Biochemist: The target is a MaoC-like domain-containing protein from a bacterium of the Terrabacteria group. Its sequence is: MAASAEFKEQVRRAFAAIQPGQRYVFRRTFTEGDMALFCGLTGDYNPYHLDETFARASWYGRRILPGLLTGSMITHIGGLLGFVATEMHFRYLKAVYPGETVTCTVTFAEKDEEQRLLSAQASFVNQDGVEVLQAWFKGFPTFIRLQAEPSP

The starting design, a 66-residue minibinder, is: GLKLIYKSEPIKNDFDGTYRRQFAFTLEDEDDDDDDNVIYLIDVDSPSDDEEEMEEIAKEEAEELL

Computed backbone of the complex, before any changes:
């Protein structure tokens, strides 16, 4: 299946429009419900996330969020950019507990003009100012939605 | 102040009947170069799909990130 010429030009324009240094900021408070839904969806039934008796006996003392749930915050730019990630790397620094608030900042750092890929890094900081997760990813946008349209 | 640059179509949660929209804002204050490079992403969940109300909620939440 071949993409239209219009779609290919849209992708080229989207890549050209993103500037190194562009940042996206998102903040989320994670809940017990979020954790249960994520574990159910993914099949991640690790007792560190779901078994309170097990977690209470561990060095964490409580159930902790799955690292990938926290890391998934980087996908929030998808609606704005139609972003297609080609690789993602995560470094988990500190456990995140249900009820904690994490602010994720995504920064585009480098453009590879030959491969037409963007490199980005993400920092994840909790309500106490402590970095809990680091991420690096590569990919490309397929559009830029820069202006809201009035609803009918 | 904050400028709305993106507003998604609503997504309905069939479990609880609520709607979610995603909003994105930039800061266009005092022509500051560094501030113009930040985009704030806000999700709003609501029991009704009232776009204007959800946008106002999103703007208030974005202002808390400043």
């Amino acid at each position: 299946m071949a993409a239209s010429a219009e779609f290919k030009e849209q992708v080229r324009r989207a890549f050209a429009a993103i500037q190194p240094g562009q940042r996206y900021v998102f903040r989320r408070t994670f809940t017990e419900g979020d954790m249960a839904l994520f574990c159910g969806l993914t099949g991640d039934y690790n007792p560190y996330h779901l078994d309170e008796t097990f977690a209470r006996a561990s060095w964490y003392g409580r159930r902790i969020l799955p690292g990938l749930l926290t890391g998934s915050m980087i996908t929030h730019i998808g609606g704005l950019l139609g972003f297609v990630a080609t690789e993602m790397h995560f470094r988990y620094l500190k456990a995140v507990y249900p009820g904690e608030t994490v602010t994720c900042t995504v920064t585009f750092a480098e453009k590879d003009e030959e491969q037409r890929l963007l490199s980005a890094q993400a920092s994840f900081v909790n309500q106490d100012g402590v970095e809990v997760l680091q991420a690096w990813f590569k990919g490309f946008p397929t559009f830029i939605r820069l202006q809201a349209e009035p609803s009918p | 102040g904050l400028k709305l640059i993106y507003k998604s179509e609503p997504i309905k949660n069939d479990f609880d009947g609520t709607y979610r929209r995603q909003f994105a804002f930039t800061l266009e204050d005092e022509d500051d170069d560094d501030d113009d490079n930040v985009i704030y992403l806000i999700d709003v969940d609501s029991p009704s799909d009232d776009e204007e109300e959800m946008e106002e909620i999103a703007k208030e939440e974005a202002e808390e990130l400043l």

Where does it sit?

Structural biologist: Its fourth strand pairs with the target strand around Arg23 and Val25. Its helix covers target Arg27, while its first strand meets target Leu80 and the loop around Leu146. The structures are computed, so every binding effect here is a prediction, not a measurement.

Biochemist: What happens with Y40N+D43N?

Structural biologist: Both lie on the binder's fourth strand, Tyr40 resting on target Val25 and Asp43 grazing target Phe26 and His76. The variant comes out behind in the prediction, with no reliable placement on the target. Losing the ring's cover over the valine may matter, but so may losing the charge.

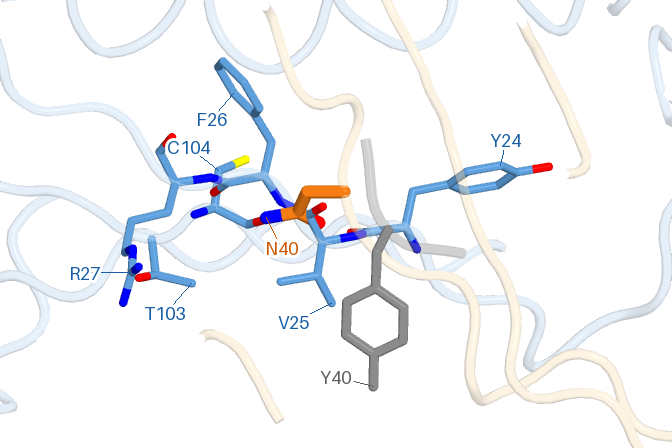
Y40N overlaid on the earlier pose near target Val25 and Arg27, with the old side chain gray, the new orange and target residues blue. Dashes in these pictures mark polar contacts in a single prediction; the discussion ignores those that don't recur across predictions.

Biochemist: And Q22T+I39V?

Structural biologist: Binder Gln22, on the third strand, hydrogen-bonds to the backbone of target His76. Binder Ile39, on the pairing strand, contacts target Gln22, Tyr24 and Leu80. The modelled interface improves greatly, and this becomes the working design. Thr22 both hydrogen-bonds to and leans on the histidine, while Val39 keeps the backbone pairing and touches target Tyr24 and Leu146. The binder shifts, bringing its Phe15 onto target Ala36 and its Arg20 onto target Arg28. Shorter side chains may let it settle better, though neither replacement can be credited alone.

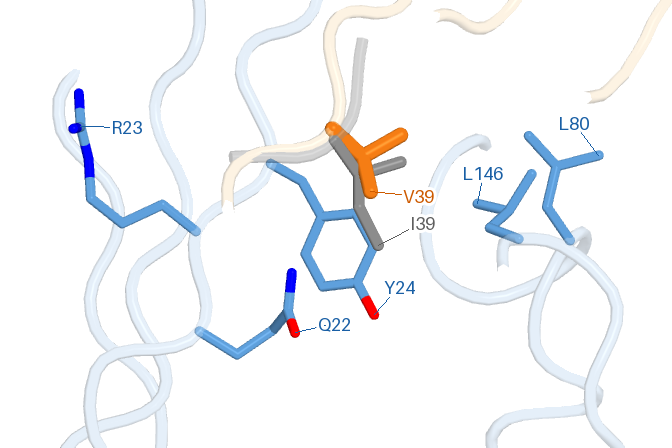
I39V beside target Tyr24, Leu80 and Leu146.

Biochemist: How about T26R+L41Y?

Structural biologist: Binder Thr26 touches target Ala148. Binder Leu41 lies against target Phe26, its backbone bonded to target Val25 and Arg27. This is a much poorer predicted binder, with no dependable pose. Both new residues are larger, and a tyrosine in the middle of the pairing strand could pry the strands apart.

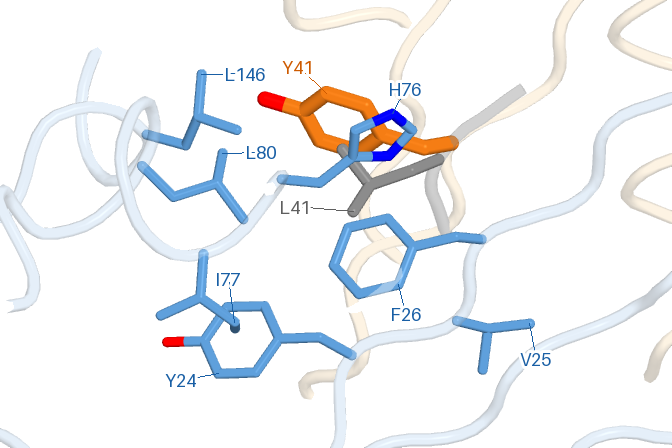
L41Y among target Phe26, His76 and Ile77.

Biochemist: What does F15L+V39I do?

Structural biologist: Phe15, in a binder loop, covers target Glu32, Gly33 and Ala36, and Val39 contacts target Tyr24 and Leu146. The pair is expected to hurt. Ile39 keeps the valine's partners, but Leu15 touches only target Gly33 and Leu37, and binder Asp16 gains hydrogen bonds while approaching the like-charged target Asp34. Glycine and alanine leave a shallow helix surface that probably suits a flat ring.

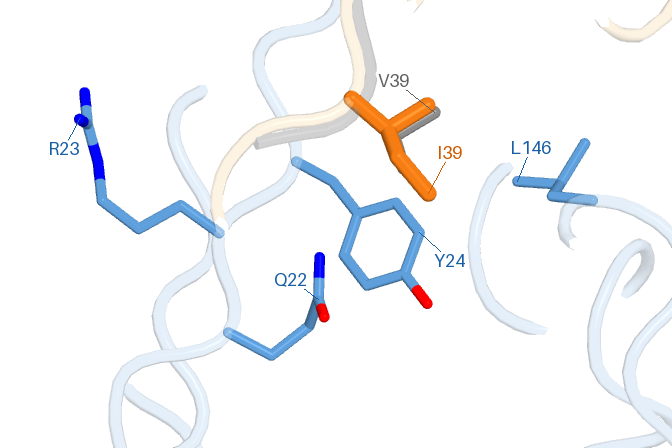
V39I beside target Tyr24 and Leu146.

Biochemist: And E61S+E64V, on the binder's helix?

Structural biologist: Glu61 only brushes target Arg27, whereas Glu64 forms a salt bridge with it. The modelled interface deteriorates. Ser61 hydrogen-bonds to the arginine, but Val64 hardly reaches it and binder Ile42 loses contact with it. One hydrogen bond may not make up for those losses.

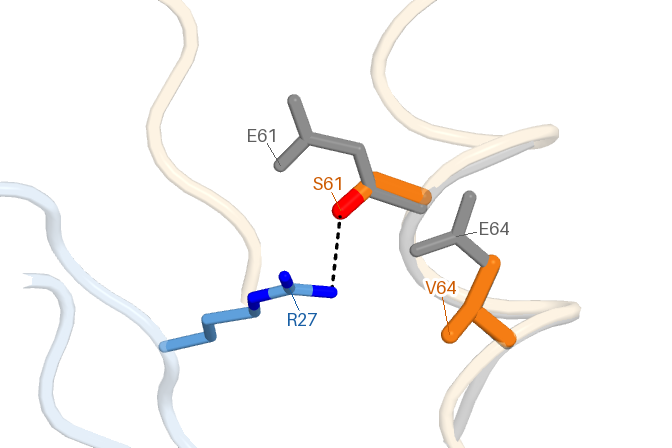
E61S+E64V around target Arg27.

Biochemist: What about E61L+E64R?

Structural biologist: The same glutamates go, one skimming target Arg27 and one salt-bridged to it. The prediction is essentially unchanged, and the working design stays. Leu61 now rests on the arginine, while binder Leu65 leaves it and Arg64 finds no lasting partner. So the salt bridge is dispensable here, perhaps because leucine covers the arginine's hydrocarbon stem.

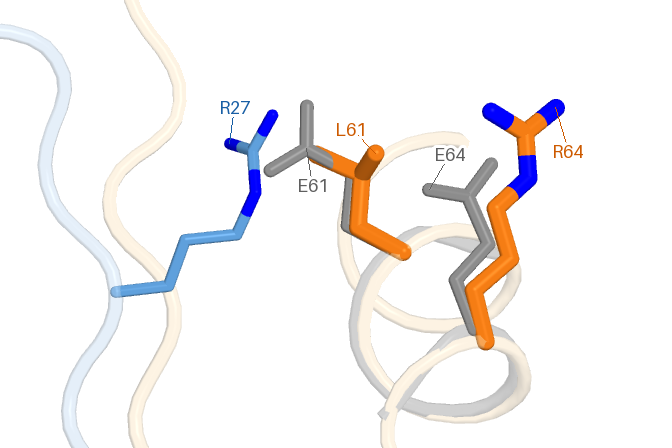
E61L+E64R around target Arg27.

Biochemist: How does F15R+L41Y fare?

Structural biologist: Binder Phe15 lies over target Gly33 and Ala36, and binder Leu41 against target Phe26. The variant falls far behind in the prediction and finds no convincing pose. Tyr41 has now accompanied that result twice, which casts suspicion on it, although a charge on the shallow helix patch could also contribute.

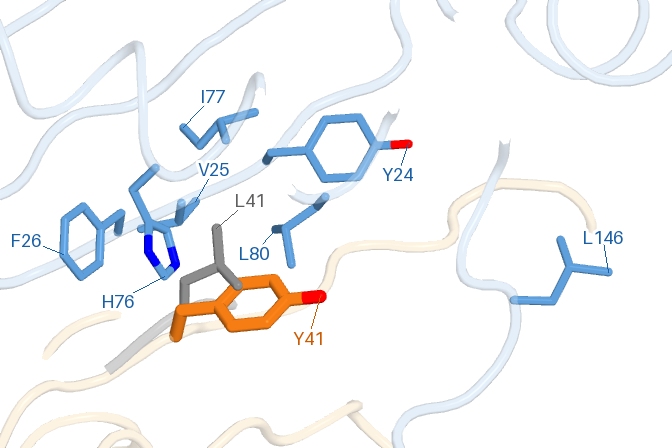
L41Y near target Tyr24, Phe26 and Leu80.

Biochemist: And I42W+E61A?

Structural biologist: Binder Ile42, on the pairing strand, contacts target Arg27, which binder Glu61 grazes. These replacements are expected to hurt badly, and the binder's position becomes uncertain. Tryptophan may crowd the arginine or the binder's own helix, but its effect isn't separable from the alanine's.

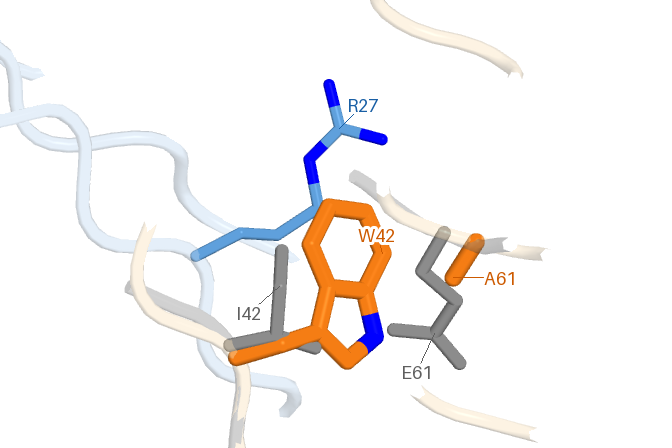
I42W+E61A around target Arg27.

Biochemist: What comes of L41K+D43V?

Structural biologist: Binder Leu41 and Asp43 both touch target Phe26 and make backbone bonds to that strand, and Asp43 also salt-bridges target Arg28. The modelled interface deteriorates sharply, leaving no trustworthy pose. Lysine would put a charge into nonpolar surroundings, and valine cannot pair with an arginine's charge, so either could be responsible.

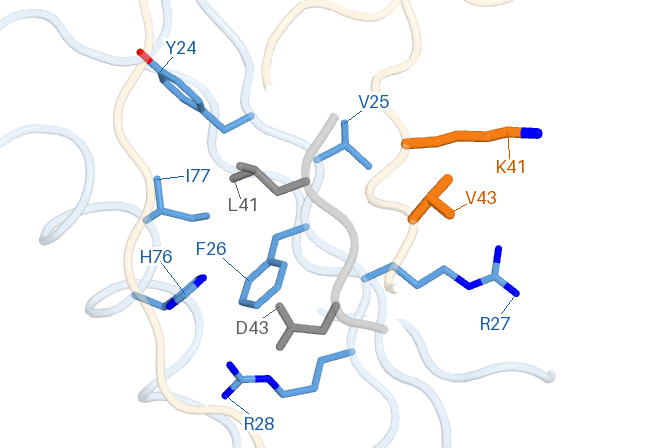
L41K+D43V overlaid on the earlier pose, near target Phe26 and Arg28.

Biochemist: And E64D+L65G?

Structural biologist: Both binder residues hold target Arg27, Glu64 by charge and Leu65 by nonpolar contact. The result is a far poorer predicted binder that the modelling cannot place securely. Aspartate has less reach, and glycine removes a side chain and tends to fray helices, which may loosen the binder's own fold.

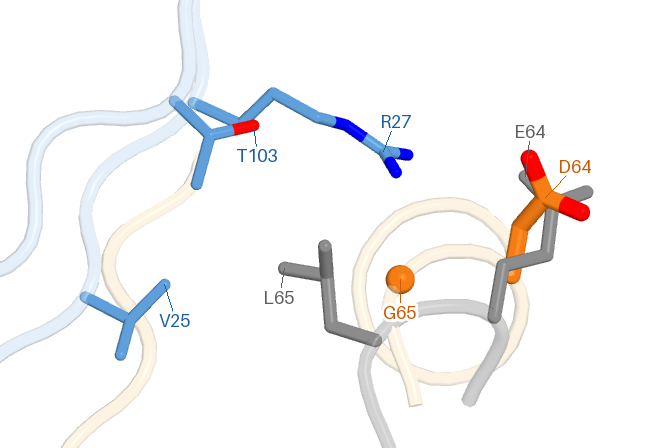
E64D+L65G near target Val25 and Arg27.

Biochemist: What does this round's N13H+E64D do?

Structural biologist: Asn13, on the binder's second strand, touches target Gly33, and Glu64 bridges to target Arg27. It comes out far behind in the prediction. Asp64 keeps the bridge, but His13 merely grazes target Asp34, and binder Phe15 slips off target Ala36. A weakened hold on the target helix seems the likelier cause.

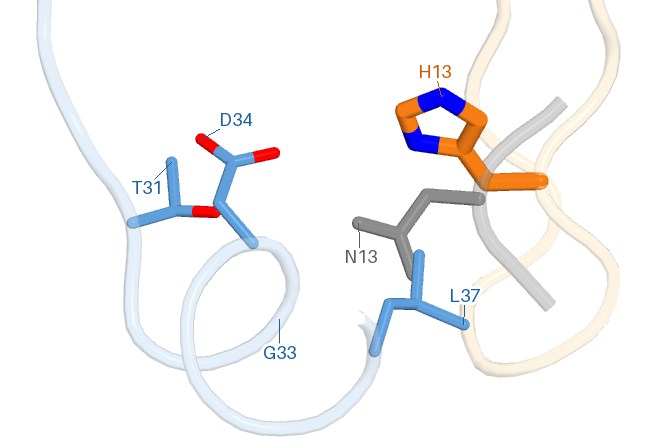
N13H near target Gly33 and Asp34.

Biochemist: How about R20N+L41I?

Structural biologist: Binder Arg20, on the third strand, salt-bridges target Asp34, hydrogen-bonds to the backbone of target Thr29 and lies against target Arg28 despite their like charges. Binder Leu41 contacts target Phe26. This is a poorer predicted binder. Asn20 holds nothing steadily. Ile41 adds target Tyr24, Ile77 and Leu80 but loses the backbone bond to target Arg27, and binder Thr22 leaves target His76. The extra nonpolar contact apparently doesn't repay the lost polar anchors.

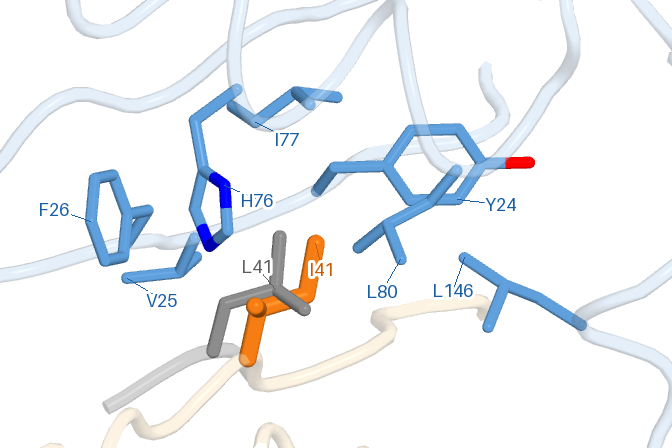
L41I among target Tyr24, Phe26, Ile77 and Leu80.

Biochemist: And F15H+E64D?

Structural biologist: Binder Phe15 spans target Glu32, Gly33 and Ala36, and binder Glu64 pairs with target Arg27. The variant ends up behind in the prediction. His15 keeps the glycine and alanine but not the glutamate, and Asp64 scarcely reaches the arginine. A smaller, more polar ring and a shorter acid could each cost something.

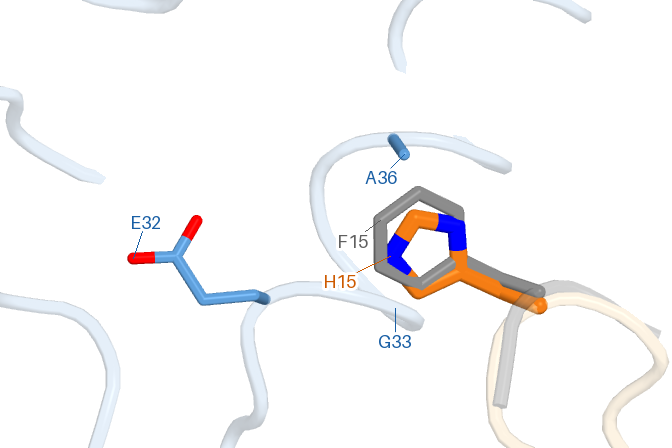
F15H over target Glu32, Gly33 and Ala36.

Biochemist: What about F15W+D33K?

Structural biologist: Binder Phe15 covers that same helix patch, while Asp33, in a binder loop, has no persistent target contact. The pair is expected to help, and it is carried into the working design. Trp15 lies on target Gly33 and Ala36, Lys33 has no stable partner, and binder Ile42 eases off target Arg27. The contacts alone don't explain the gain. A broader ring may cover the patch better, or lysine may ease repulsion within a very acidic binder loop.

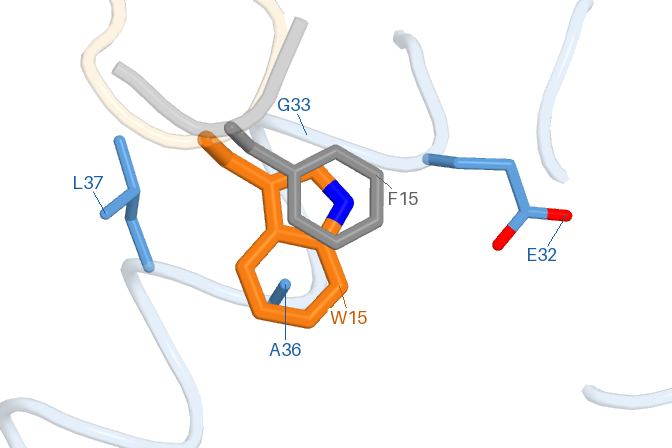
F15W over target Gly33 and Ala36.

Biochemist: And W15E+I42A?

Structural biologist: Binder Trp15 sits on target Gly33 and Ala36, and binder Ile42 now only skims target Phe26 and Arg27. The modelled interface deteriorates severely, with no credible pose. Glutamate would trade the ring for a negative charge near target Glu32 and Asp34, and alanine may weaken the binder's strand.

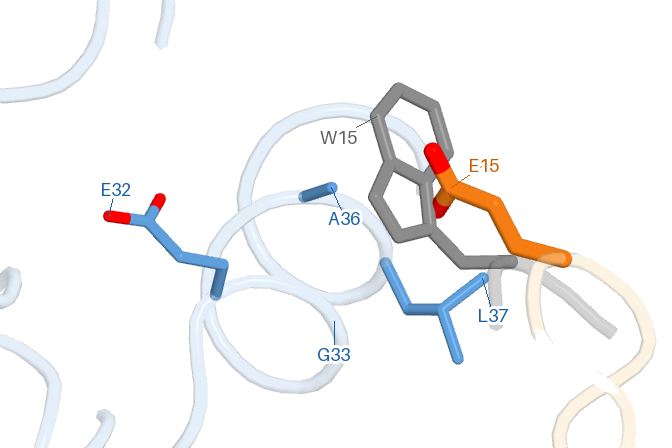
W15E overlaid on the earlier pose, near target Glu32, Gly33 and Ala36.

Biochemist: What happens with I5Q+A24F?

Structural biologist: Ile5, on the binder's first strand, contacts target Leu146, Gln147 and Ala148, and binder Ala24 grazes that leucine. This one is a much poorer predicted binder. Phe24 reaches target Leu80 and Leu146, but Gln5 keeps only the latter, and binder Tyr6 loses target Leu80, Arg145 and Leu146. The new ring may displace the tyrosine, while glutamine probably grips the loop less well.

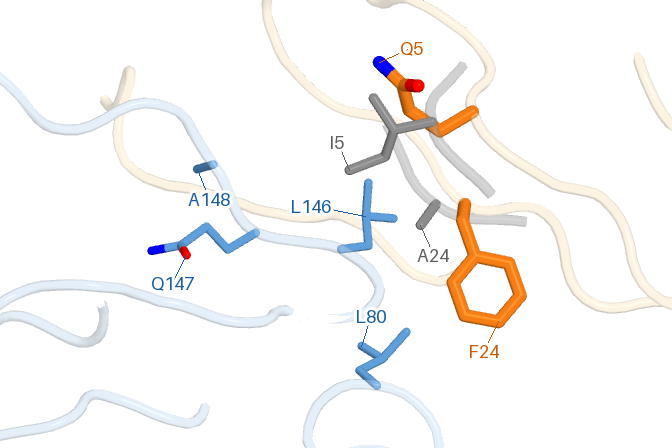
I5Q+A24F near target Leu80, Leu146, Gln147 and Ala148.

Biochemist: And N13Y+D45K?

Structural biologist: Binder Asn13 touches target Gly33, and Asp45, on the pairing strand, brushes target Thr29 and Thr31. The prediction puts this variant far behind. Neither new residue makes a lasting contact, and binder Trp15 comes off the target helix. As with histidine, a ring at binder position 13 may unseat the neighbouring loop, though the lysine could share the blame.

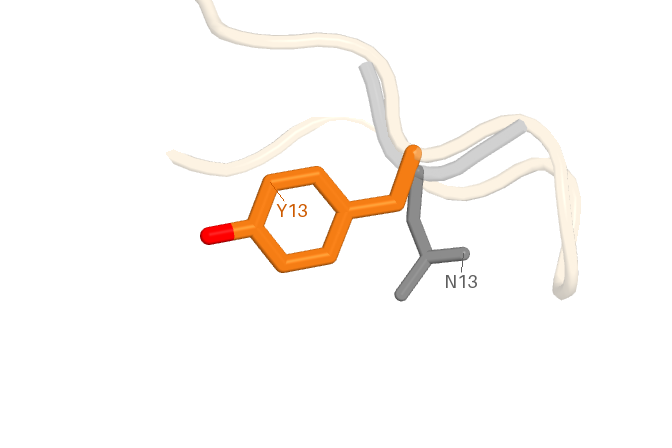
N13Y with the old binder overlaid on the new pose and no target residues drawn.

Biochemist: How does N37W+L41F fare?

Structural biologist: Asn37, in a binder loop, hydrogen-bonds through its backbone to target Gln22 and Arg23, and binder Leu41 contacts target Tyr24 and Phe26. The pair is expected to hurt considerably. Trp37 rests on the glutamine without that hydrogen bond, and Phe41 trades the tyrosine for target Leu80. Binder Tyr6 loses target Leu80 and Arg145, and binder Asn13 loses target Gly33. Added bulk in the centre may disturb both flanks.

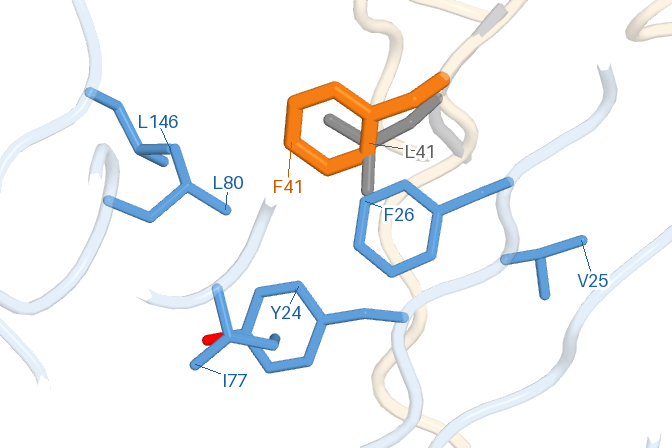
L41F among target Tyr24, Phe26 and Leu80.

Biochemist: And W15T+T22Q?

Structural biologist: Binder Trp15 covers target Gly33 and Ala36, and binder Thr22 hydrogen-bonds to and leans on target His76. The variant comes out far behind in the prediction, without a settled pose. Threonine is probably too small to cover the helix patch, and restoring glutamine may undo the close fit at the histidine.

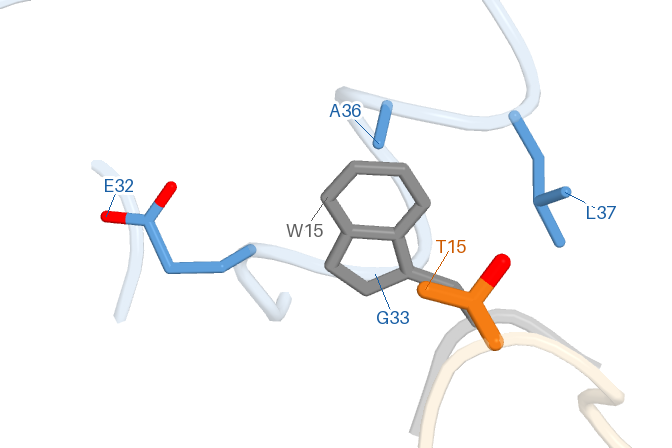
W15T overlaid on the earlier pose, near target Gly33 and Ala36.

Biochemist: Which design is best overall?

Structural biologist: The one carrying F15W+Q22T+D33K+I39V, a far better predicted binder than the start, with a confidently modelled interface. Its sequence is: GLKLIYKSEPIKNDWDGTYRRTFAFTLEDEDDKDDDNVVYLIDVDSPSDDEEEMEEIAKEEAEELL

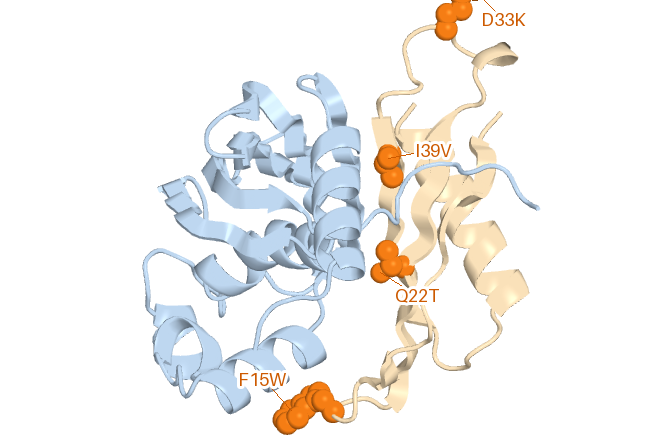
The final complex, with the target pale blue, the binder pale orange and side chains that differ from the start as orange spheres.

Biochemist: So what does this target want from a binder?

Structural biologist: With the caution that replacements always came in pairs, the predictions favor a strand, binder residues 37 to 43, paired with target Arg23 to Arg27. It carries compact nonpolar Val39 and Leu41, Tyr40 over target Val25, and acidic Asp43 against target Arg28. Around it, they favor a large aromatic at binder position 15 over target Gly33 and Ala36, a small Asn13 beside it, Arg20 reaching target Asp34, and a short Thr22 at target His76. Binder Ile5 and Tyr6 supply nonpolar contact around target Leu146. Binder Glu64 and Leu65 attend to target Arg27, although a leucine at 61 may substitute for the salt bridge.

They disfavor rings or a charge at binder position 41, rings at 13, 24, 37 or 42, smaller or charged residues at 15, and aspartate at 64. New local contacts tend not to help predicted binding when the strand pairing or its flanking contacts are lost in exchange.